The target is an HPt domain-containing protein from Planctomycetaceae.

Target sequence: MISTQNLEPVRSEYADDEDFAELLEMFAEEIPDRRQRLEAAFADQNIEEVKTLAHQLKGAGGGYGYPDLTVVAARLESACKELDSAAMQTHYEALHAYLARITH

Starting nanobody, numbered sequentially along the chain: QVQLVESGGGLVQAGGSLRLSCAASGSDGSNHQMGWYRQAPGKQRELVATINPYGFQIYADSVKGRFTISRDNAKNTVYLQMNSLKPEDTAVYYCRHHDGGTKRRPTYWGQGTQVTVSS

The predicted pose of the binder on its target:
Amino acid sequence: MISTQNLEPVRSEYADDEDFAELLEMFAEEIPDRRQRLEAAFADQNIEEVKTLAHQLKGAGGGYGYPDLTVVAARLESACKELDSAAMQTHYEALHAYLARITH
Amino acid sequence: QVQLVESGGGLVQAGGSLRLSCAASGSDGSNHQMGWYRQAPGKQRELVATINPYGFQIYADSVKGRFTISRDNAKNTVYLQMNSLKPEDTAVYYCRHHDGGTKRRPTYWGQGTQVTVSS
């Protein structure tokens, strides 16, 4: 059972574009690994790795048609840059939950 | 307009290595993905690996651990380092450029470079 606030899958803006079909499938298949890496980095208090993962996911949001991913990932990245522990916790939880909704 | 030029293909023995390059011209280098596809005779073209300007990499399962995609944003060039090559990797390798954004943008393909892996 997945413990998330919202279990509904998120649909890519490119979902109906055949040129992106294989790309979107492979992106969704990669997400569990990225989610696990984010979780491990956060648990280890490895702020630089959390920031790096958030930065990469921020960039991936636009390329794969998930604009809300960019928003949530950008908030976590910013919290890491500011070393704001409360914001890091809040935005980590939001990003971690959002990633669970990217499925194929 | 974006033009893509692949290089680095060739004939190599199984277990060997090759490094492919794809130079893009006419791109401003911002927020776009580049990647490699391949097509073996009689098969559909398949995605091999992609990378975006922020370092987000994706690999096909068949090449994970053996192939590495990298990017030089200053040169607008992507590379595919192919190690532990197998005869199954024999294909024409195509570079692809995807413009990112909120609307469909043209995608661009290179002419392809042949990779042949002999047993």

All structures and binding outcomes described here are computed predictions, not measurements.

The first variant carries F56W in the binder's CDR2, and it seems from the prediction to bind less strongly than the starting design. F56 lies against target F27, R34, Q56 and A60. Tryptophan keeps these partners and also reaches target I31, L57 and Y64, but the neighboring binder residue Q57 loses its backbone hydrogen bond to target R34. The larger ring may gain its contacts by displacing the loop. The starting design remains the template, the best design so far, on which each new variant is built.

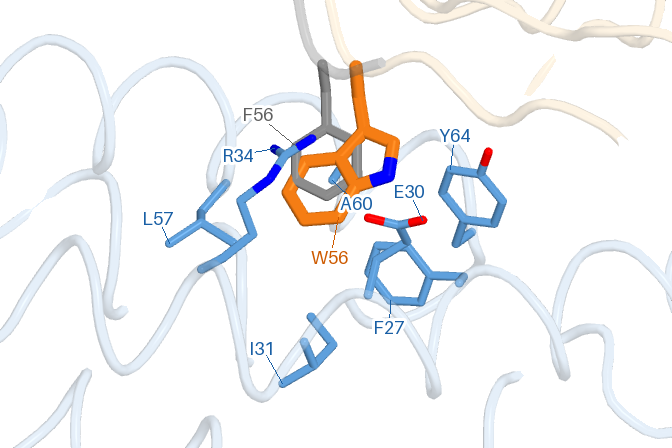
F56W beside target F27, I31, R34 and Y64, with the old side chain in gray, the new one in orange and target residues in blue. These views use one predicted model apiece and draw its polar contacts as dashes; the discussion ignores those that don't recur across predictions.

With the mutations F56A and Y59L, predicted binding is greatly weakened relative to the template. The variant has no reliable placement on the target, so its contacts cannot be read. In the template, F56 fills the space among target F27, R34, Q56 and A60, whereas binder Y59 only grazes target M26. Loss of the phenyl ring at 56 is the likelier cause, although the pair does not separate the two effects.

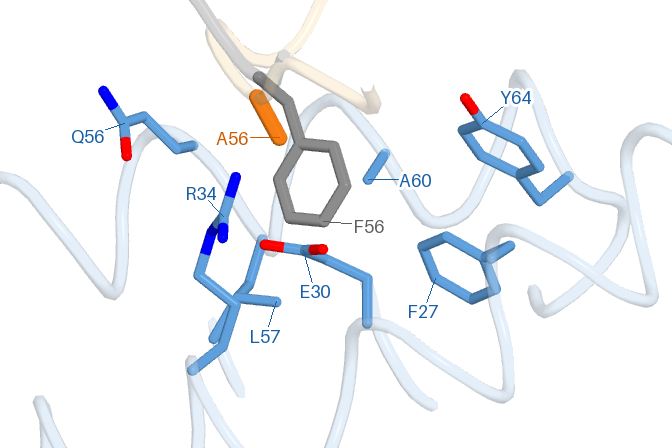
F56A, with the variant laid onto the template's pose, near target F27, R34, Q56 and A60.

For the binder in complex with the target, I58L with R104G is predicted to be an affinity-enhancing change. I58 in CDR2 rests on target M26, F27 and Y64, and leucine keeps all of these while extending to target E30. Moving the branch point away from the backbone may fit this largely hydrophobic patch better. Position 104 in CDR3 has no lasting contact as either arginine or glycine, but binder R96 gains a salt bridge to target D19. Either mutation could contribute, and both enter the template.

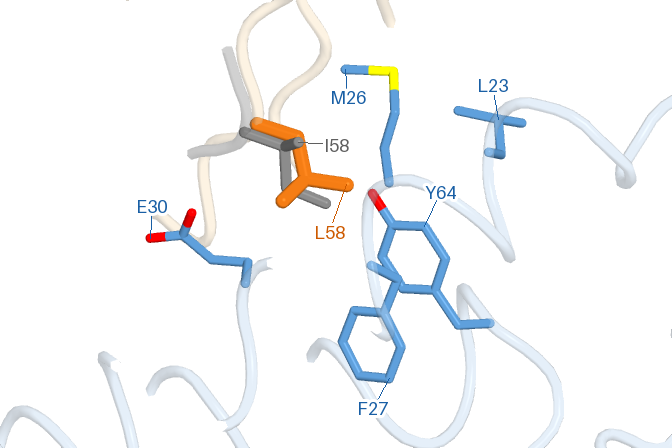
I58L among target M26, F27, E30 and Y64.

Assessed with G100A, the binder is predicted to perform like the template. G100 in CDR3 makes a backbone hydrogen bond to target Y14, whereas alanine sits against target G63 instead. A polar contact appears to be traded for a small packing contact of similar worth. The template keeps its glycine.

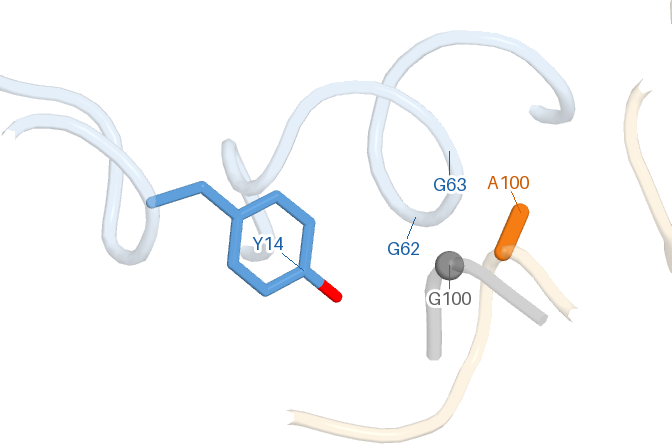
G100A near target Y14, G62 and G63.

Swap in N52T and H98F, and the nanobody ends up a stronger binder in the prediction. N52 hydrogen bonds to the backbone of target G59, while threonine only brushes target G59, A60 and Y64. At binder position 98, histidine and phenylalanine both lie on target F20 and L23, but the nonpolar ring is plausibly the better match for these hydrophobic side chains. Elsewhere, binder L47 loses its backbone hydrogen bond and packing with target E22, and binder T50 comes away from target L23. The contacts alone therefore do not explain the gain, and neither mutation can take sole credit. Both are carried forward.

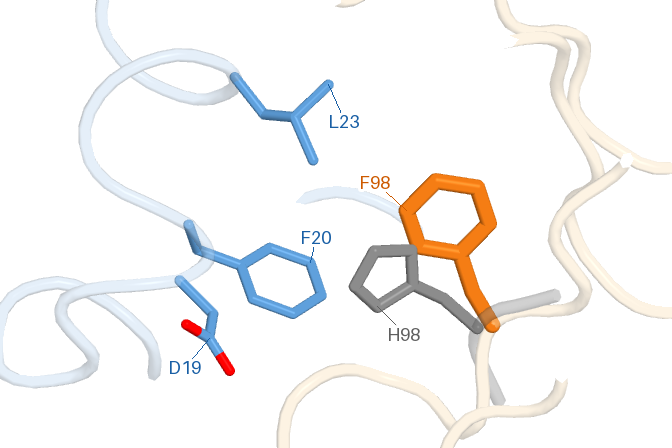
H98F beside target D19, F20 and L23.

Under Q33V, the interface is predicted to become stronger. Q33 in CDR1 touches target Y64 and hydrogen bonds to it. Valine gives up that bond but nestles against target L23, G63 and Y64, which suggests that a compact nonpolar group suits this site better than a flexible amide. Binder N31 now meets target G62, and binder L47 recovers its backbone hydrogen bond and packing with target E22. Q33V joins the template.

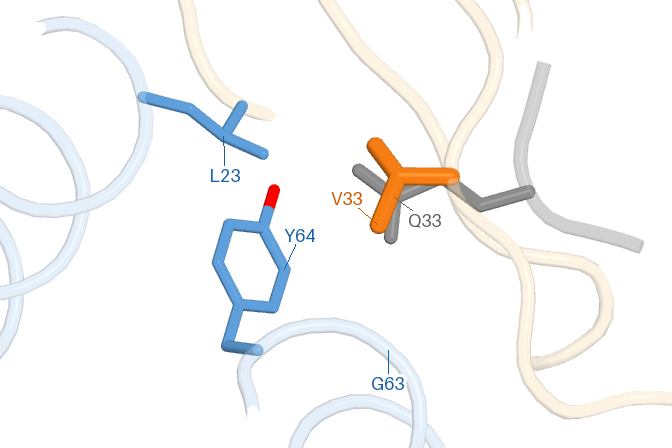
Q33V among target L23, G63 and Y64.

The variant with D99N and K103G seems, as modeled, to bind less strongly than the template. D99 makes only glancing contact with target F20, and asparagine has no stable partner. Binder position 103 has none before or after. Binder G55 loses a backbone hydrogen bond to target Q56 and binder T107 leaves target F20, although binder T52 and R96 gain packing on target Y64 and D19, respectively. Any effect of these CDR3 mutations is probably indirect, through the shape of the loop. Neither is kept.

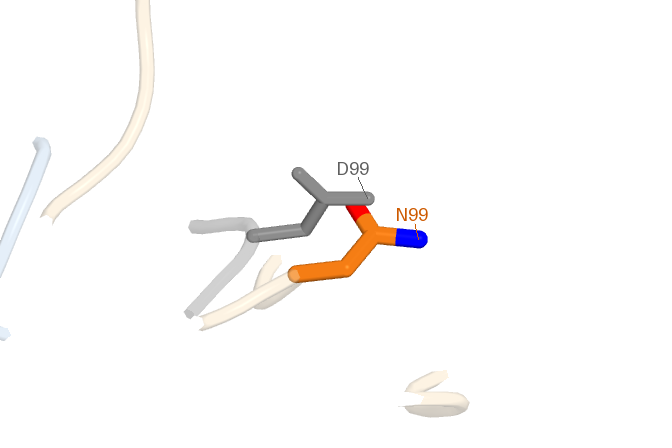
D99N, with no target residue close enough to be drawn.

With the mutation G100V, predicted binding is essentially unchanged relative to the template. In the current template G100 skims target Y14 and G62, while valine makes fuller contact with target Y14 and F20. However, binder G101 loses its backbone hydrogen bond to target Y14, and binder T107 loses target F20. The new packing seems to replace existing interactions with the same two rings, and the template stays as it is.

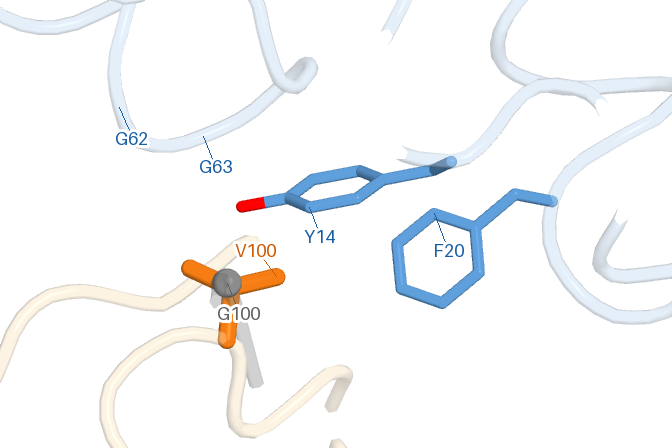
G100V near target Y14, F20, G62 and G63.

In the modeled complex, G100V together with R105V is an affinity-reducing change. V100 meets target Y14, F20 and G63. R105 lightly touches target D17, whereas V105 joins V100 on the two aromatic rings. Despite some added packing elsewhere, binder G55 and G101 lose their backbone hydrogen bonds, and binder V33 parts from target Y64. Since G100V alone is neutral, the comparison points to R105V, at least in this combination. The pair is not adopted.

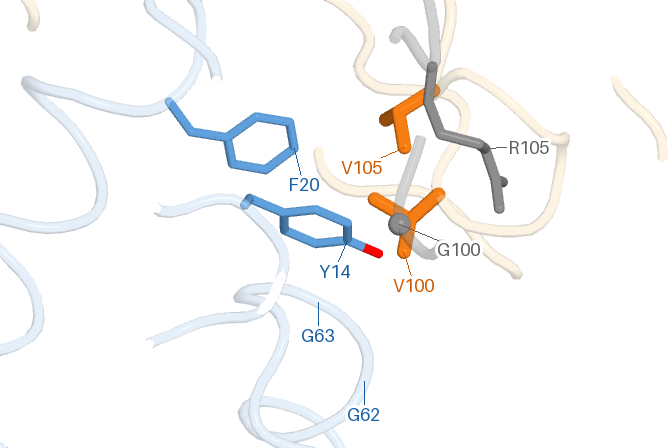
G100V and R105V beside target Y14, F20 and G63.

Assessed with Y54E, the binder is expected to underperform the template. Y54 in CDR2 lies along a target helix at H55, K58 and G59. Glutamate retains target H55 and G59 but loses K58, forming no salt bridge despite the opposite charge. Binder T52 and F56 gain contact with target Y64, while binder V33 loses it, N31 leaves target G62, and the hydrogen bond from binder G55 disappears. This stretch of helix appears to prefer a broad ring to a carboxylate, and Y54 stays.

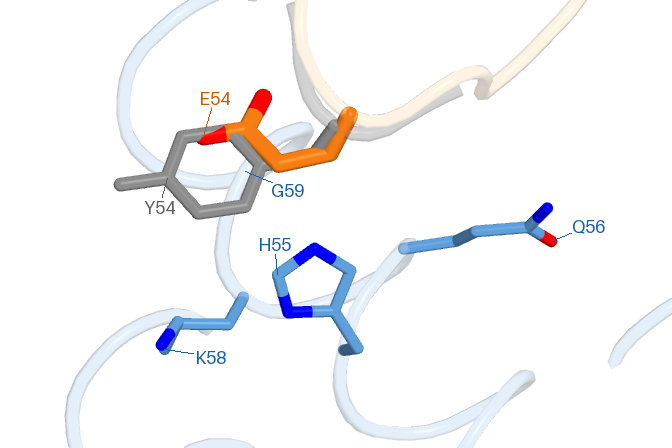
Y54E alongside target H55, K58 and G59.

Swap in both Y54E and R105V, and the predicted result is a much weaker binder than the template. E54 now holds only target G59, and V105 has no persistent contact in place of the arginine's light touch on target D17. The losses at binder N31, V33 and G55 recur. The drop exceeds that for Y54E alone, so R105V again appears costly. Perhaps the arginine supports the loop or complements the acidic target surface nearby. The template is unchanged.

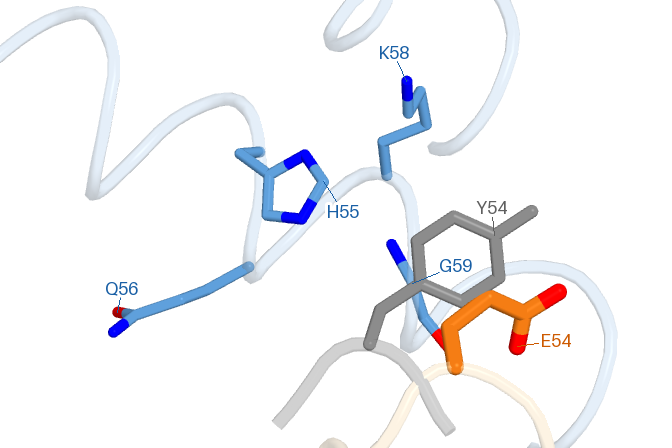
Y54E in the double variant, near target H55, Q56, K58 and G59.

Under D28I and G100V, the computed interface becomes weaker. V100 rests on target Y14 and G63, where glycine only skims Y14 and G62. Position 28 in CDR1 does not engage the target as either aspartate or isoleucine. The neutral result for G100V alone implicates D28I or the combination, but the contacts offer no explanation. Both mutations are set aside.

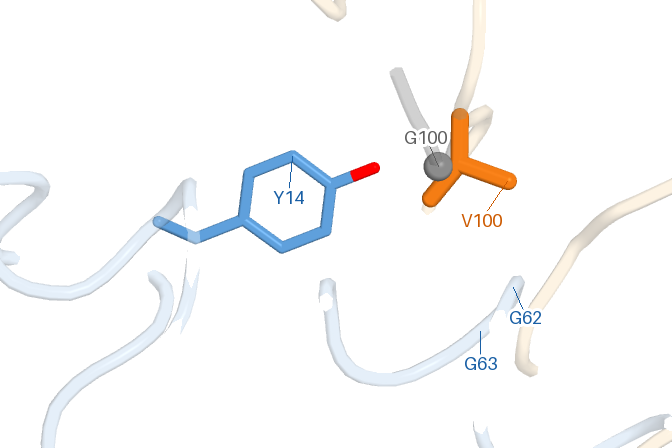
G100V beside target Y14, G62 and G63.

The K103G variant seems, by prediction, to bind about as strongly as the template. Neither lysine nor glycine holds a contact with the target, and the backbone hydrogen bond to target Y14 simply passes from binder G101 to G100. The lysine thus looks dispensable, which suggests that the earlier loss with D99N and K103G comes from D99N or from the pairing. The template retains K103.

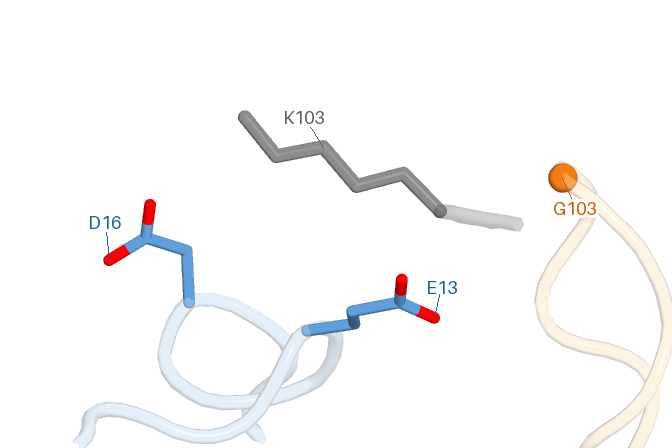
K103G with target E13 and D16.

With the mutations T52S and R96D, predicted binding is weakened relative to the template. Serine settles against target A60, a modest change from threonine's light contact with A60 and Y64. Aspartate at binder position 96 abolishes the salt bridge to target D19 and finds no other partner. The contact at binder N31 and the backbone hydrogen bonds from G55 and G101 also vanish, though binder F56 gains target E30. Reversing a charge that faces an acidic residue is the more obvious liability, but it is not tested alone. Neither mutation is retained.

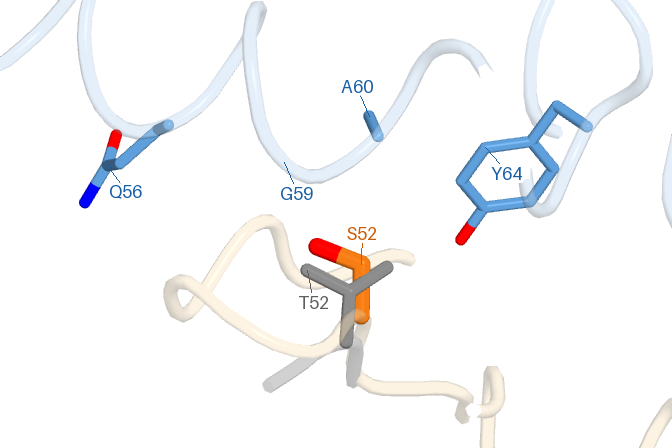
T52S near target G59, A60 and Y64.

For the bound nanobody, L58S with R96K is predicted to be a strongly affinity-reducing change. Lysine preserves the salt bridge to target D19. Serine still touches target M26 and E30 but no longer reaches the rings of F27 and Y64, as leucine does. Binder T52 and F56 pick up some packing, while N31, G55 and G101 again lose their interactions. Because the charge pair survives, the loss of hydrophobic bulk at 58 is the likelier cause, although R96K may share in it. The template keeps L58 and R96.

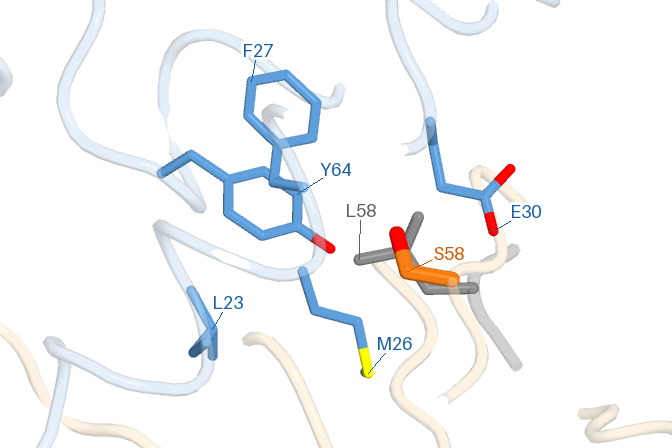
L58S among target M26, F27, E30 and Y64.

Assessed with H32T and G100Y, the binder underperforms the template in the prediction. Position 32 in CDR1 has no settled contact in either form. Tyrosine at 100 covers target Y14, G62 and G63 more fully than glycine does, and binder T52 gains target Y64, but binder N31 loses target G62. The bulky ring may displace N31, or H32T may alter CDR1 from within. The variant cannot distinguish these possibilities and is not carried forward.

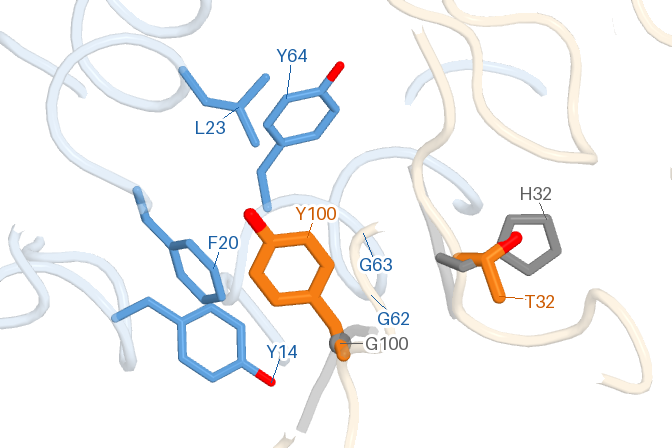
G100Y and H32T near target Y14, G62, G63 and Y64.

Swap in T102P, and the nanobody is predicted to bind much like the template. Neither threonine nor proline engages the target, and no contacts change elsewhere. This part of CDR3 apparently tolerates a more constrained backbone without profiting from it. T102 remains.

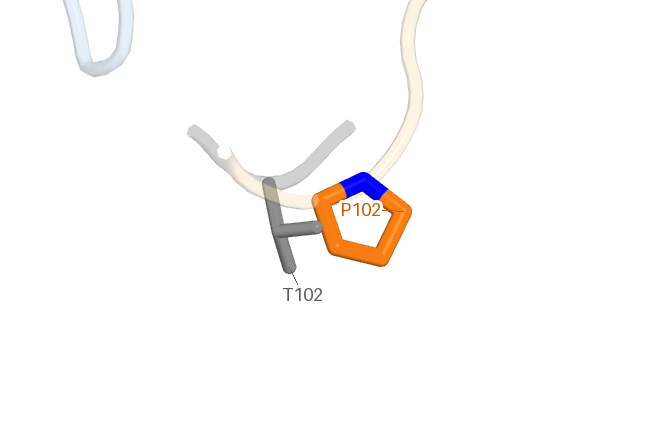
T102P, with no target residue near enough to appear.

Under F56D and T107R, the interface is expected to become weaker. In the template, F56 is surrounded by target F27, R34, Q56, L57 and A60. Aspartate keeps target A60, forms a salt bridge with R34 and hydrogen bonds to Y64, but gives up the remaining packing. At binder position 107, contact with target F20 is exchanged for a salt bridge to target D19. Binder T50 and G55 lose their hydrogen bonds, and N31 leaves target G62. The new charge pairs seem not to repay these losses, perhaps because charged groups must shed water to enter an interface. Neither mutation is kept.

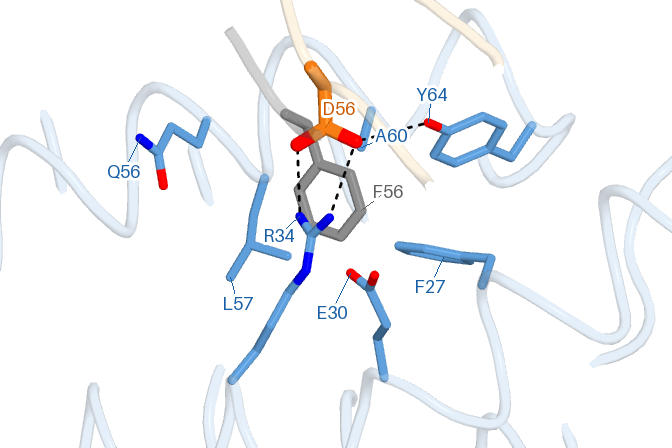
F56D among target F27, R34, A60 and Y64.

The variant with T50I and F56S seems from the prediction to bind far less strongly than the template. No dependable bound arrangement emerges, so only the old contacts can guide an explanation. T50 touches target L23 and hydrogen bonds to target Y64 through a hydroxyl that isoleucine lacks, and serine is much too small to fill the space occupied by F56. The result resembles that of the variant containing F56A, although neither isolates position 56. The template stands.

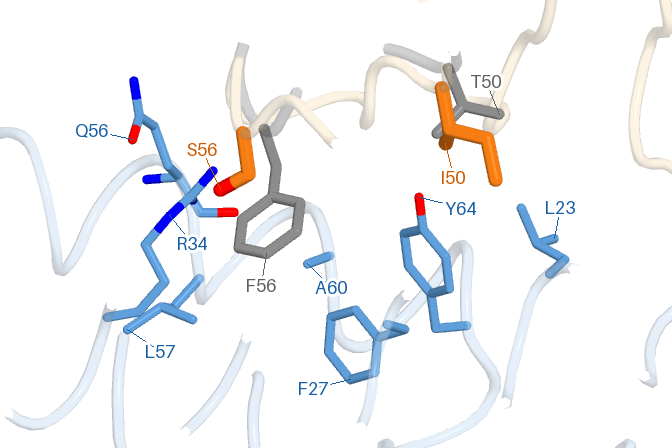
F56S and T50I, with the variant laid onto the template's pose, near target L23, F27, R34 and Y64.

The best design overall carries Q33V, N52T, I58L, H98F and R104G. It is predicted to bind far better than the starting nanobody, and its interface is modeled with confidence.

Final sequence: QVQLVESGGGLVQAGGSLRLSCAASGSDGSNHVMGWYRQAPGKQRELVATITPYGFQLYADSVKGRFTISRDNAKNTVYLQMNSLKPEDTAVYYCRHFDGGTKGRPTYWGQGTQVTVSS

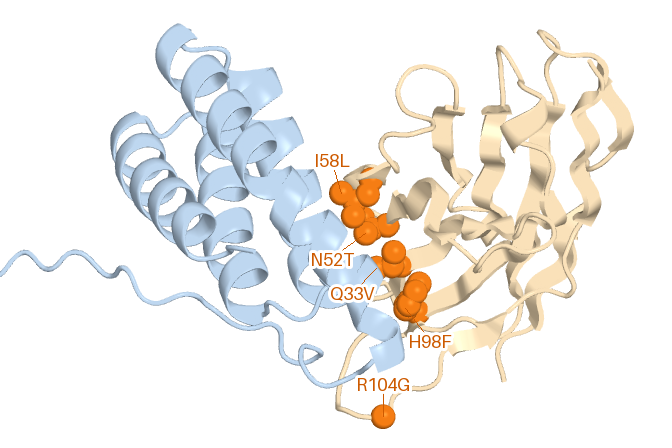
The whole final complex, with the target in pale blue, the binder in pale orange and the side chains that differ from the start as orange spheres.

The predictions favor a binder that covers target F20, L23, M26, F27 and Y64 with nonpolar side chains of suitable size. CDR2 carries much of the interface, with phenylalanine at 56, leucine at 58, and tyrosine at 54 lying along target H55, K58 and G59. A compact valine is favored at binder position 33. Phenylalanine at 98, introduced together with T52, covers target F20 and L23, with further packing from binder L47 and T107. Around this core, the favored design keeps a positive charge at 96 opposite target D19, a hydroxyl at 50 for target Y64, and backbone hydrogen bonds from binder L47, G55, Q57 and G101 to target E22, Q56, R34 and Y14, respectively.

The predictions disfavor tryptophan at binder position 56 and glutamate at 54. On the less direct evidence of paired mutations, they also disfavor small or charged residues at 56, serine at 58, aspartate at 96 and valine at 105. The single mutations tried at 100, 102 and 103 bring no predicted gain. Added contacts tend not to help when they come at the expense of the existing backbone hydrogen bonds.